# Fitting an antibody to a helix, a loop and a strand

How do you grip a surface that mixes charged side chains, greasy patches and exposed backbone? Each asks for different chemistry, and any polar group we bury must be repaid for the water it loses. That is the problem at this site on the ribonuclease P protein component of Limosilactobacillus fermentum.

Here is the target: MKKSYRIKKESDFQRVFETHNSVANHKFVIYQMQKPNQPHFRVGISVGKKVGNAVQRGWVKRRIRQTLLEVKPELKQDVDFLVIARKSAADLSMKEIKKNLVHALTLAHLFEEK

And here is our starting antibody Fv: VH: QVQLQESGPGLVKPSETLSLTCTVSGFSPSTSGNHWVRQAPGKGLEWLGVILSDGSTKYNTPFTSRLTISVDTSKNQFSLKLSSVTAADTAVYYCARLEFYSDYHWGQGTLVTVSS VL: EIVLTQSPDFQSVTPKEKVTITCRASQSVSLILHWYQQKPDQSPKLLIKHANELQSGIPSRFSGSGSGTDFTLTINSLEAEDAATYYCQQDTRNPLTFGQGTKLEIK

Modelled complex:
């Protein structure tokens, strides 16, 4: 995914957390912040140490990025959002990551309607 | 080792302004949301509001006309002012850091009594 | 505003018994529901975050379950030190709200 789609600044992560606009399923927590006039979405990904060692965290993070790339055309554009892996995401296959992340994004209403 | 400590007068007269300060350590109040929560004697917890890292505030609806939350980054403090108090404002007041990315941290609380 | 309603308001319990406290939300909070313990003259202590994540240093006799609108805090074998008031809390959206509390006393 292009760098312009990534939240880079810690202050930008913090602003999204501070919205207290969040949903969760058993695998992921999603935070979001409306960004009127932003041409496309930005996403931050957080995979903490409770998920596993650096190799496991890297593997999960890459699969989250792959899922986001696959659904990118269907996502709302005027938003910053965070994808946070919960501990139980550690052992998921690629198929399971996609299923659970798509479900979490749906709960968050981050897909374009229709 | 995040710590929060409330300070201020324990007694306030009706119709006056309740003013409290929270002194923090282990984080900067400019990098997180800073919350106030209160608890009337024998009652539950009531969220009052938050000052966000960008200086903006969000107040619970019953308090929007009377509540001001502010921050002083240079002193590692954030503050609460509640105007036009009545006996119903008697409570233990807590400052708190309630942010997802860290453990939730509460001050020890300070009792404020509104009485003539 | 999301109203959280706890049940029961009060329970007198015998040590070693299983205790169940419920929290119902007026709207779905997904899994964004937390549980606190508060002892007299103390600040609230977070027990469980996001419905079922037991916090560090909290005894394993505490557990949480539920999703959407219906949540449960369970104490599997009550100890005397568990006498306290328990609150659920949501922060899926502002304003942050708490349940009214459930007071547990030891018989």
């Amino acid at each position: 995914m292009k760098k312009s789609y990534r939240i880079k600044k810690e202050s930008d992560f913090q602003r999204v957390f501070e919205t207290h606009n969040s949903v969760a399923n058993h695998k992921f927590v999603i935070y979001q912040m409306q960004k009127p006039n932003q041409p496309h979405f930005r996403v931050g990904i957080s995979v903490g140490k409770k998920v596993g060692n650096a190799v496991q965290r890297g593997w999960v993070k890459r699969r989250i990025r792959q899922t986001l790339l696959e659904v990118k055309p269907e996502l709302k554009q005027d938003v910053d959002f965070l994808v946070i892996a919960r501990k139980s995401a550690a052992d998921l296959s690629m198929k399971e990551i996609k299923k659970n992340l798509v479900h979490a994004l749906t709960l968050a209403h981050l897909f374009e309607e229709k | 080792q995040v710590q929060l400590q409330e300070s201020g007068p324990g007694l306030v007269k009706p119709s006056e302004t309740l003013s409290l300060t929270c002194t923090v350590s282990g984080f900067s109040p400019s990098t997180s949301g800073n919350h106030w929560v209160r608890q009337a004697p024998g009652k539950g917890l009531e969220w009052l509001g938050v000052i966000l890292s960008d200086g903006s505030t969000k107040y619970n609806t019953p308090f929007t006309s009377r509540l001001t939350i502010s921050v002083d980054t240079s002193k590692n403090q954030f503050s609460l002012k509640l105007s036009s108090v009545t006996a119903a404002d008697t409570a233990v007041y807590y400052c708190a850091r309630l942010e997802f990315y860290s453990d939730y941290h509460w001050g020890q609380g300070t009792l404020v009594t509104v009485s003539s | 505003e999301i109203v959280l309603t706890q049940s029961p308001d009060f329970q007198s319990v015998t040590p070693k018994e299983k205790v169940t406290i419920t929290c119902r939300a007026s709207q779905s909070v997904s899994l964004i529901l937390h549980w606190y313990q508060q002892k007299p003259d103390q600040s609230p202590k977070l027990l469980i975050k996001h419905a079922n994540e037991l916090q560090s240093g909290i005894p394993s006799r505490f557990s949480g379950s539920g999703s959407g609108t219906d949540f449960t805090l369970t104490i599997n074998s009550l100890e005397a030190e568990d006498a306290a008031t328990y609150y659920c809390q949501q922060d899926t959206r502002n304003p942050l709200t708490f349940g009214q509390g459930t007071k547990l006393e030891i018989k």

All structures and binding effects here are computed, so experiments might tell a different story. Binder residues are labelled VH or VL, and numbering runs sequentially along each chain. We compare each candidate with the baseline, the best design so far.

## 1. Tyrosine in place of VL Ile32

The predicted binding verdict on tyrosine in place of VL Ile32: much worse. In CDR-L1, the isoleucine lies against a target strand, at Ser22, Val23 and Ala24. With tyrosine, the complex cannot be placed reliably, so we have no new contacts to read. The ring is plausibly too bulky for the space.

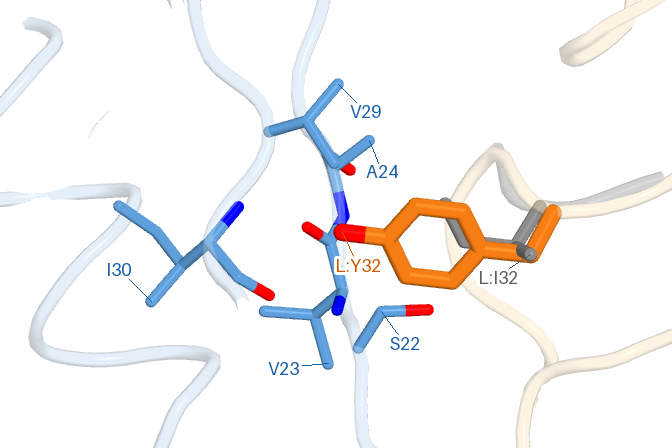
Tyrosine (orange) in place of VL Ile32 (gray), overlaid on the earlier pose, with target Ser22, Val23 and Ala24 among the residues in blue. The close-ups each come from a single predicted structure, whose polar contacts are dashed; a bond that most other predictions lack is treated as absent in the text.

## 2. Glycine in place of VL Leu96

Against the target, the candidate with glycine in place of VL Leu96 is predicted to outperform the baseline. The leucine, in CDR-L3, rests on target His20, while glycine makes no lasting contact.

Now notice what happens in CDR-H3. VH Leu98 gains a backbone hydrogen bond to target Gln14 and meets target Phe17, VH Phe100 trades target Tyr31 for Phe13, and VH Tyr101 lets go of target Gln14. Removing bulk may allow the interface to settle differently. We carry this swap forward.

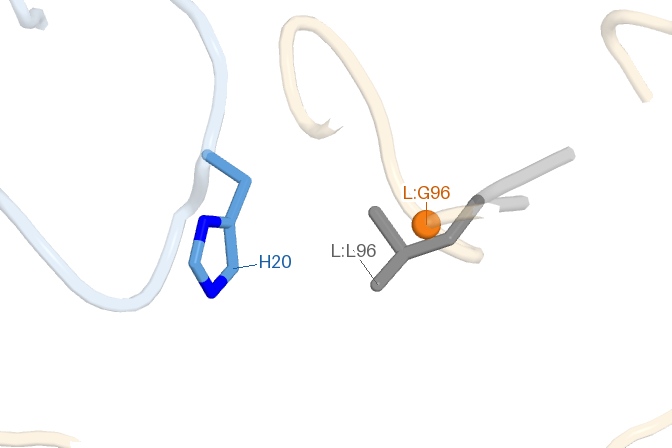
Glycine in place of VL Leu96, shown with target His20.

## 3. Lysine in place of VH Ser53

In terms of binding, lysine in place of VH Ser53 is expected to leave the design far inferior to the baseline. This CDR-H2 serine hydrogen-bonds to target Glu18 through both backbone and side chain. Lysine beside glutamate sounds attractive, yet no trustworthy arrangement emerges. A long side chain probably cannot reproduce that close geometry.

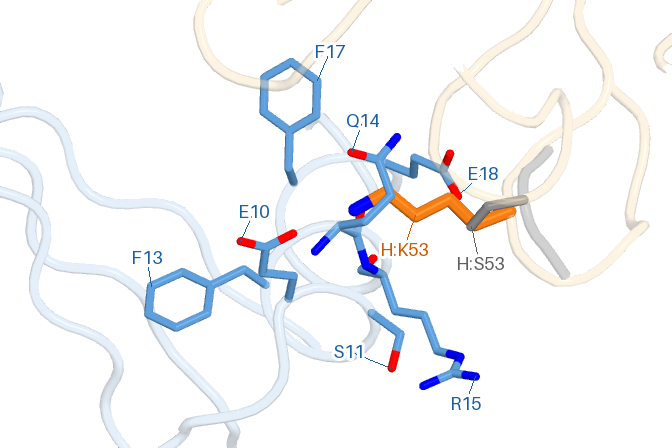
Lysine in place of VH Ser53, overlaid on the earlier pose, with target residues including Gln14, Arg15 and Glu18.

## 4. Asparagine in place of VL Arg93

For asparagine in place of VL Arg93, the computed binding verdict is steady. Either residue pairs its backbone with that of target His20, which may be why the side chain matters little. Nearby in CDR-L3, packing against that histidine passes from VL Asn94 to VL Pro95. We keep arginine.

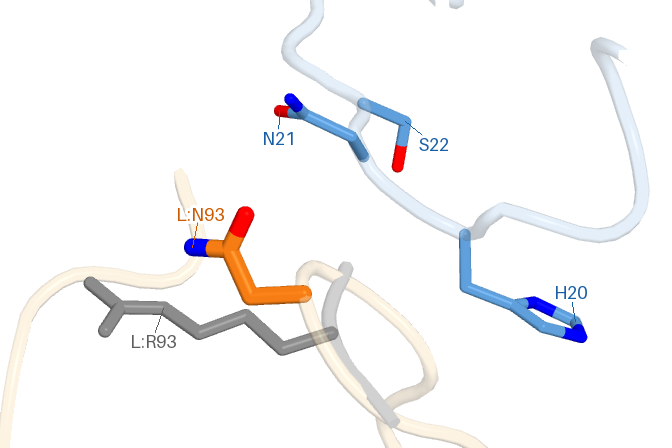
Asparagine in place of VL Arg93, with target His20, Asn21 and Ser22.

## 5. Proline in place of VH Tyr104

With proline in place of VH Tyr104, modelled performance against the target falls far below the baseline. Neither residue holds a contact with the target, and the only gain is VL Ile32 touching target Ser22, so the contacts do not explain the loss. Proline might distort CDR-H3, or the tyrosine might support the loop from within.

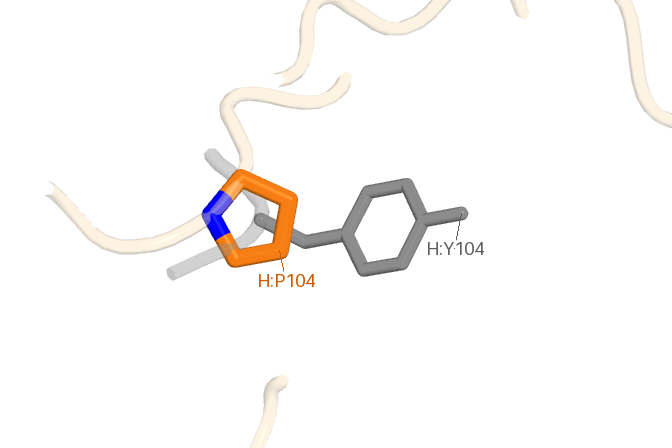
Proline in place of VH Tyr104, with no target residue near enough to draw.

## 6. Tyrosine in place of VL Thr92

Tyrosine in place of VL Thr92 is predicted to make a far weaker binder than the baseline. The CDR-L3 threonine hydrogen-bonds to the backbone of target Ser22 with its own backbone and its hydroxyl. Tyrosine merely leans on that serine, and VL Ile32 loses target Ala24. Packing seems a poor substitute for satisfying the strand's polar backbone.

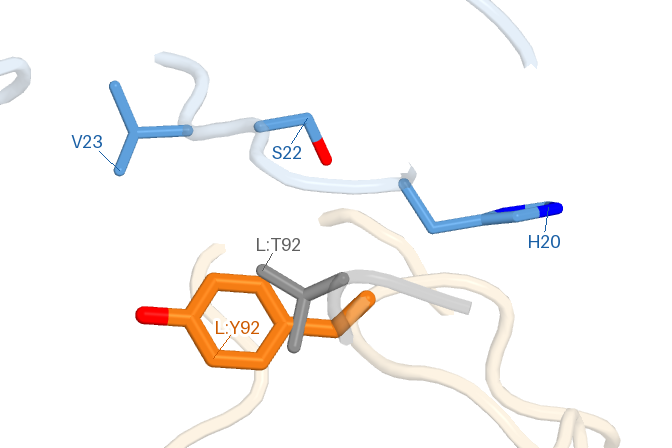
Tyrosine in place of VL Thr92, with target His20, Ser22 and Val23.

## 7. Glycine in place of VL Asn94

The verdict on glycine in place of VL Asn94: predicted binding holds level. Asparagine hydrogen-bonds to the backbone of target Thr19 and sits against target His20. Glycine instead bonds backbone to backbone with the histidine, while VL Pro95 takes over the packing. The gains apparently offset the losses, and the baseline stands.

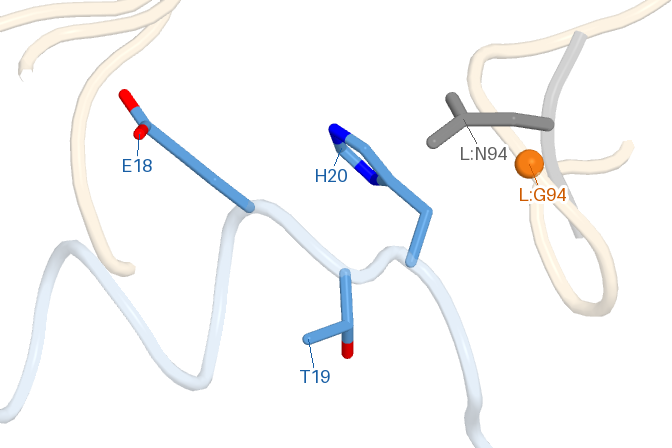
Glycine in place of VL Asn94, with target Glu18, Thr19 and His20.

## 8. Aspartate in place of VL Ser30

Against the target, the candidate with aspartate in place of VL Ser30 is computed to fare much worse than the baseline. The CDR-L1 serine hydrogen-bonds to the backbone of target Ala24, whereas aspartate only grazes target Val23 and Ala24. A carboxylate cannot donate a hydrogen bond as a hydroxyl can, and its charge is probably unwelcome beside these nonpolar residues.

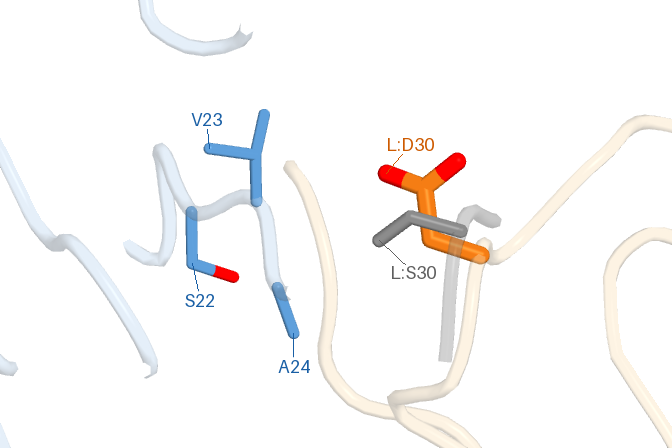
Aspartate in place of VL Ser30, with target Ser22, Val23 and Ala24.

## 9. Tyrosine in place of VH Leu52

As for binding, tyrosine in place of VH Leu52 is expected to make the design inferior to the baseline. Both residues press against target Glu18, and tyrosine adds a hydrogen bond to its backbone. VH His35 also bonds to that glutamate, and VH Thr31 reaches target Ser11 and Gln14.

But VH Ser53 loses its hydrogen bonds to target Glu18. The likely lesson is that new contacts can be worth less than those they displace.

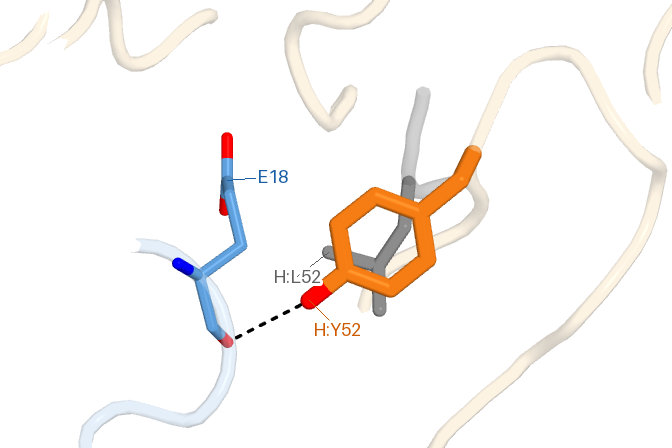
Tyrosine in place of VH Leu52, with target Glu18.

## 10. Proline in place of VH Phe100

The modelled binding verdict for proline in place of VH Phe100: worsened. This CDR-H3 ring spans target Phe13 and Phe17 on the helix and Ser46, Leu82 and Ile84 on the strands, while its backbone hydrogen-bonds to target Gln14. Proline reaches only target Phe17 and Tyr31.

The neighbours adjust too: VH Leu98 loses its hold, and VH Glu99 bonds to target Gln14 but approaches the like charge of target Glu18. This largely hydrophobic patch appears to need the ring's reach.

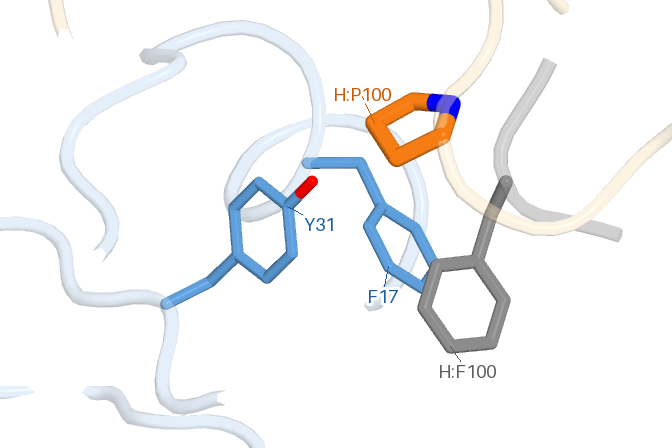
Proline in place of VH Phe100, with the old binder overlaid on the new pose beside target Phe17 and Tyr31.

## 11. Isoleucine in place of VH Tyr101

The candidate with isoleucine in place of VH Tyr101 is predicted to perform worse against the target than the baseline. The tyrosine now lies against target Glu10, and isoleucine finds no stable partner. Presumably the shorter side chain cannot cover the distance.

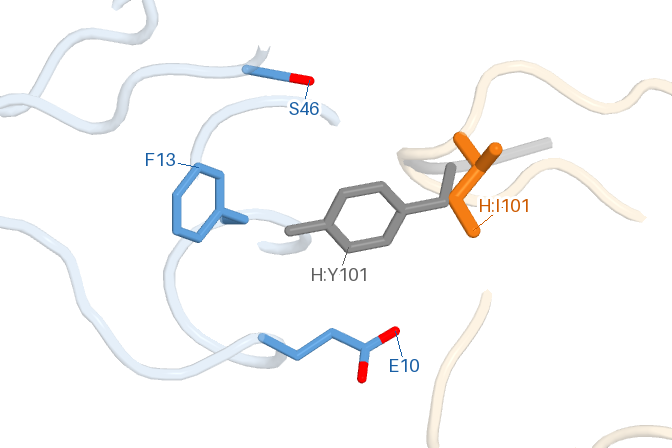
Isoleucine in place of VH Tyr101, with target Glu10, Phe13 and Ser46.

## 12. Leucine in place of VL Asn94

In terms of binding, leucine in place of VL Asn94 is expected to make the design superior to the baseline. Leucine gives up the hydrogen bond to the backbone of target Thr19 and keeps the contact with target His20.

Recall that glycine also drops that bond, at no clear cost. A nonpolar side chain may cover the histidine ring better, and be cheaper to take out of water than an amide. This swap joins VL Gly96 in the baseline.

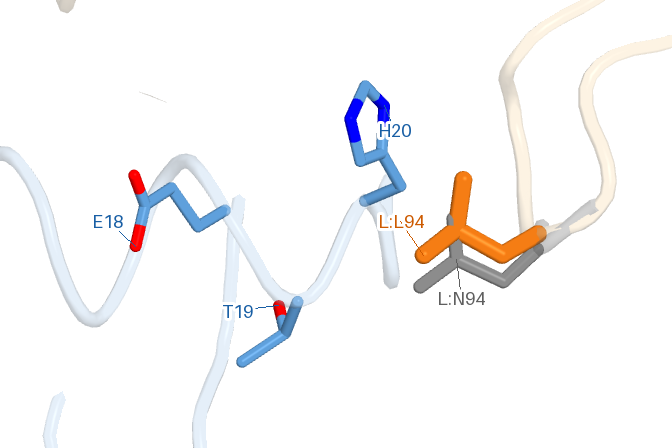
Leucine in place of VL Asn94, with target Glu18, Thr19 and His20.

## 13. Tyrosine in place of VH Glu99

For tyrosine in place of VH Glu99, the predicted binding verdict is little change. The CDR-H3 glutamate only brushes target Gln14 and Phe17. Tyrosine hydrogen-bonds to target Glu10 and lies against both it and Gln14. Burying these polar groups may cost about what the contacts earn, and we keep glutamate.

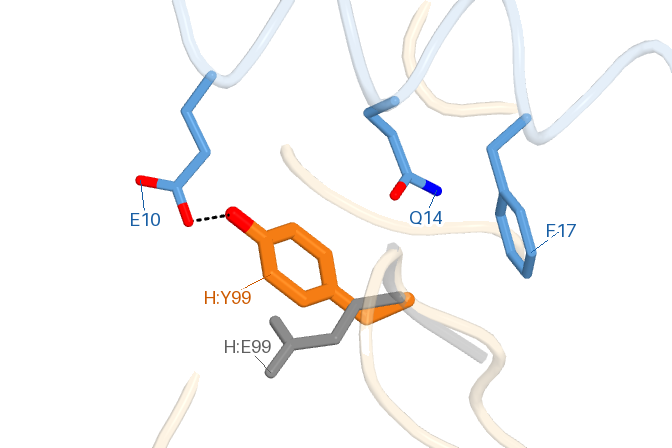
Tyrosine in place of VH Glu99, with target Glu10, Gln14 and Phe17.

## 14. Asparagine in place of VH Leu98

Against the target, the candidate with asparagine in place of VH Leu98 is modelled as on par with the baseline. Both side chains touch target Phe17. Asparagine adds a backbone hydrogen bond to target Gln14, and VH Tyr101 picks up target Glu10. However, VH Gly33 loses its bond to target Glu18, and negatively charged VH Asp54 comes close to that glutamate. It looks like an even trade, and leucine stays.

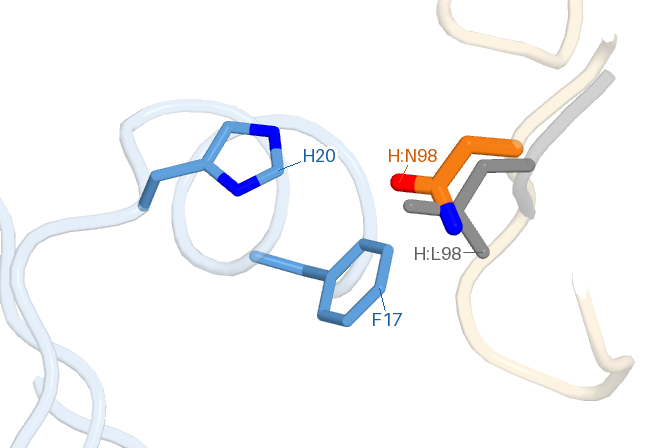
Asparagine in place of VH Leu98, with target Phe17 and His20.

## 15. Arginine in place of VH Glu99

Arginine in place of VH Glu99 leaves expected binding level with the baseline. Glancing contacts with target Gln14 and Phe17 give way to a salt bridge with target Glu10. As with tyrosine, engaging that glutamate brings no clear reward, perhaps because water already serves it well. The baseline is unchanged.

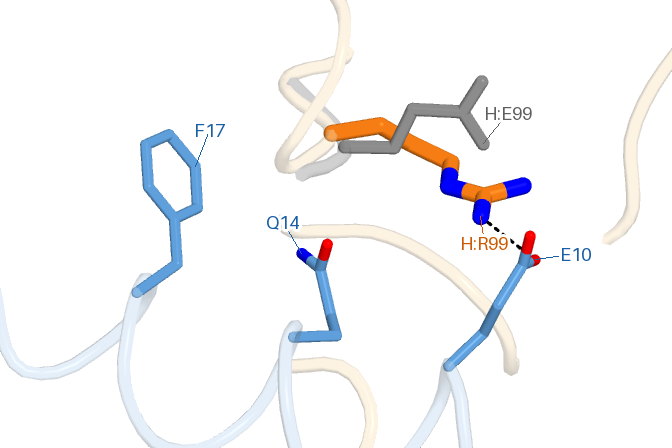
Arginine in place of VH Glu99, with target Glu10, Gln14 and Phe17.

## 16. Isoleucine in place of VL Leu31

The computed binding verdict on isoleucine in place of VL Leu31: sharply worse. In CDR-L1, leucine covers target Ala24, Asn25 and His26, where the strand runs into a loop. Isoleucine keeps target Ala24 and Asn25 but exchanges His26 for Arg86. Since these side chains are isomers, the position of the branch is the likely cause.

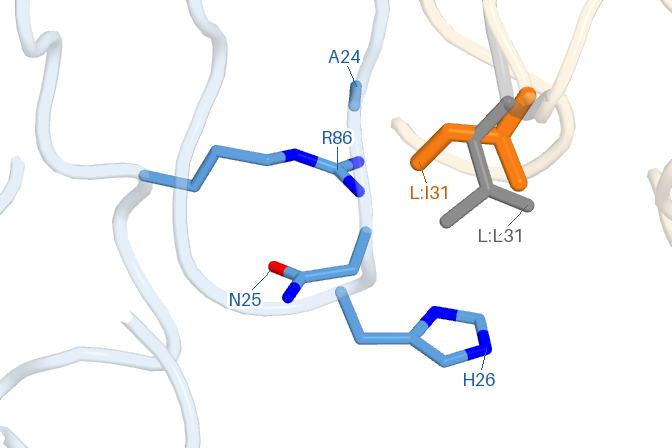
Isoleucine in place of VL Leu31, with target Ala24, Asn25, His26 and Arg86.

## 17. Leucine in place of VL Ile32

With leucine in place of VL Ile32, the design is predicted to perform far worse against the target than the baseline. Leucine retains target Val23 and Ala24 and adds Ser22 and Val29, so contacts alone do not account for the drop. Taken with the tyrosine result, it suggests a space suited to isoleucine's particular shape.

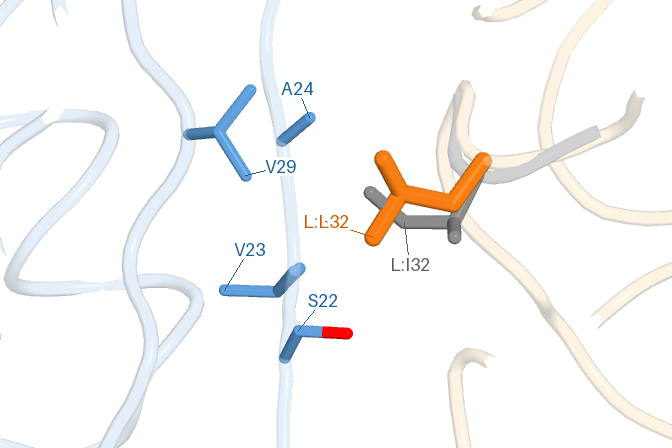
Leucine in place of VL Ile32, with target Ser22, Val23, Ala24 and Val29.

## 18. Serine in place of VH Thr31

In terms of binding, serine in place of VH Thr31 is expected to match the baseline. Both residues, in CDR-H1, just skim target Gln14, so the missing methyl group probably contributes little. We keep threonine.

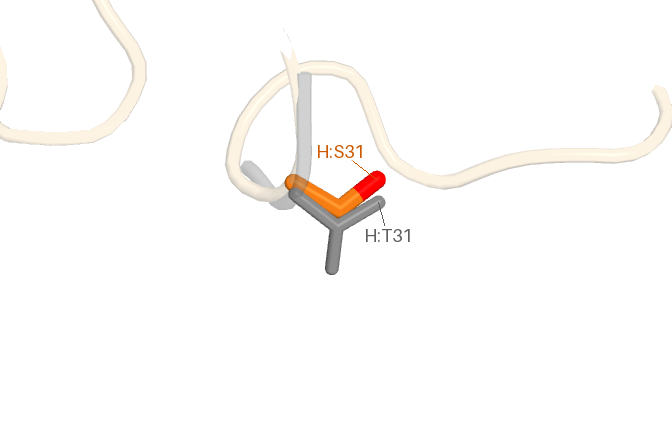
Serine in place of VH Thr31, with no target residue near enough to draw.

## What the predictions favor

The best design overall is candidate 12, with glycine in place of VL Leu96 and leucine in place of VL Asn94. It is predicted to bind far better than the start, with a confidently modelled interface.

Here is its sequence: VH: QVQLQESGPGLVKPSETLSLTCTVSGFSPSTSGNHWVRQAPGKGLEWLGVILSDGSTKYNTPFTSRLTISVDTSKNQFSLKLSSVTAADTAVYYCARLEFYSDYHWGQGTLVTVSS VL: EIVLTQSPDFQSVTPKEKVTITCRASQSVSLILHWYQQKPDQSPKLLIKHANELQSGIPSRFSGSGSGTDFTLTINSLEAEDAATYYCQQDTRLPGTFGQGTKLEIK

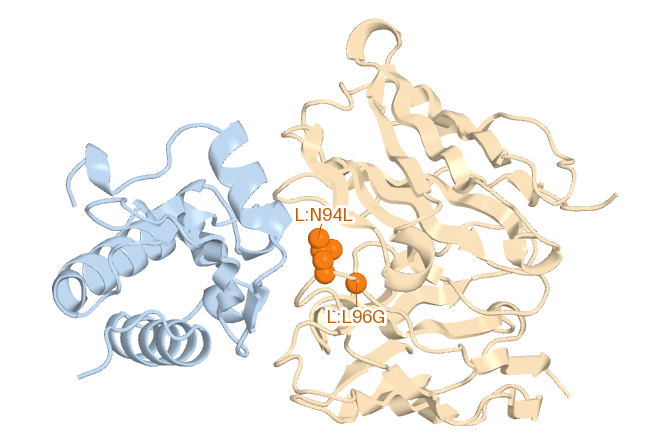
The whole final complex, with the target pale blue, the binder pale orange and the side chains that differ from the start as orange spheres.

So what does this target want? Around the helix, the predictions favor an aromatic ring, VH Phe100, on the patch formed by target Phe13, Phe17, Leu82 and Ile84, with VH Tyr101 alongside. They favor holding target Glu18 at close range, with small, polar VH Ser53, the backbone of VH Gly33 and aliphatic VH Leu52.

Along the strand, they favor small hydroxyl residues, VL Ser30 and VL Thr92, for the target's backbone, and the exact hydrophobic shapes of VL Leu31 and VL Ile32. Near target His20, they prefer leucine at VL 94 and glycine at VL 96, while VL 93 contributes through its backbone. VL His50 and VL Asn52 hydrogen-bond to target Arg86, though no swap tests them.

VH 31, VH 98, VH 99 and VL 93 tolerate the swaps tried. The predictions argue against bulk or charge at the close hydrogen-bonding positions, tyrosine at VH 52 or VL 32, proline at VH 100 or VH 104, and treating leucine and isoleucine as interchangeable in CDR-L1.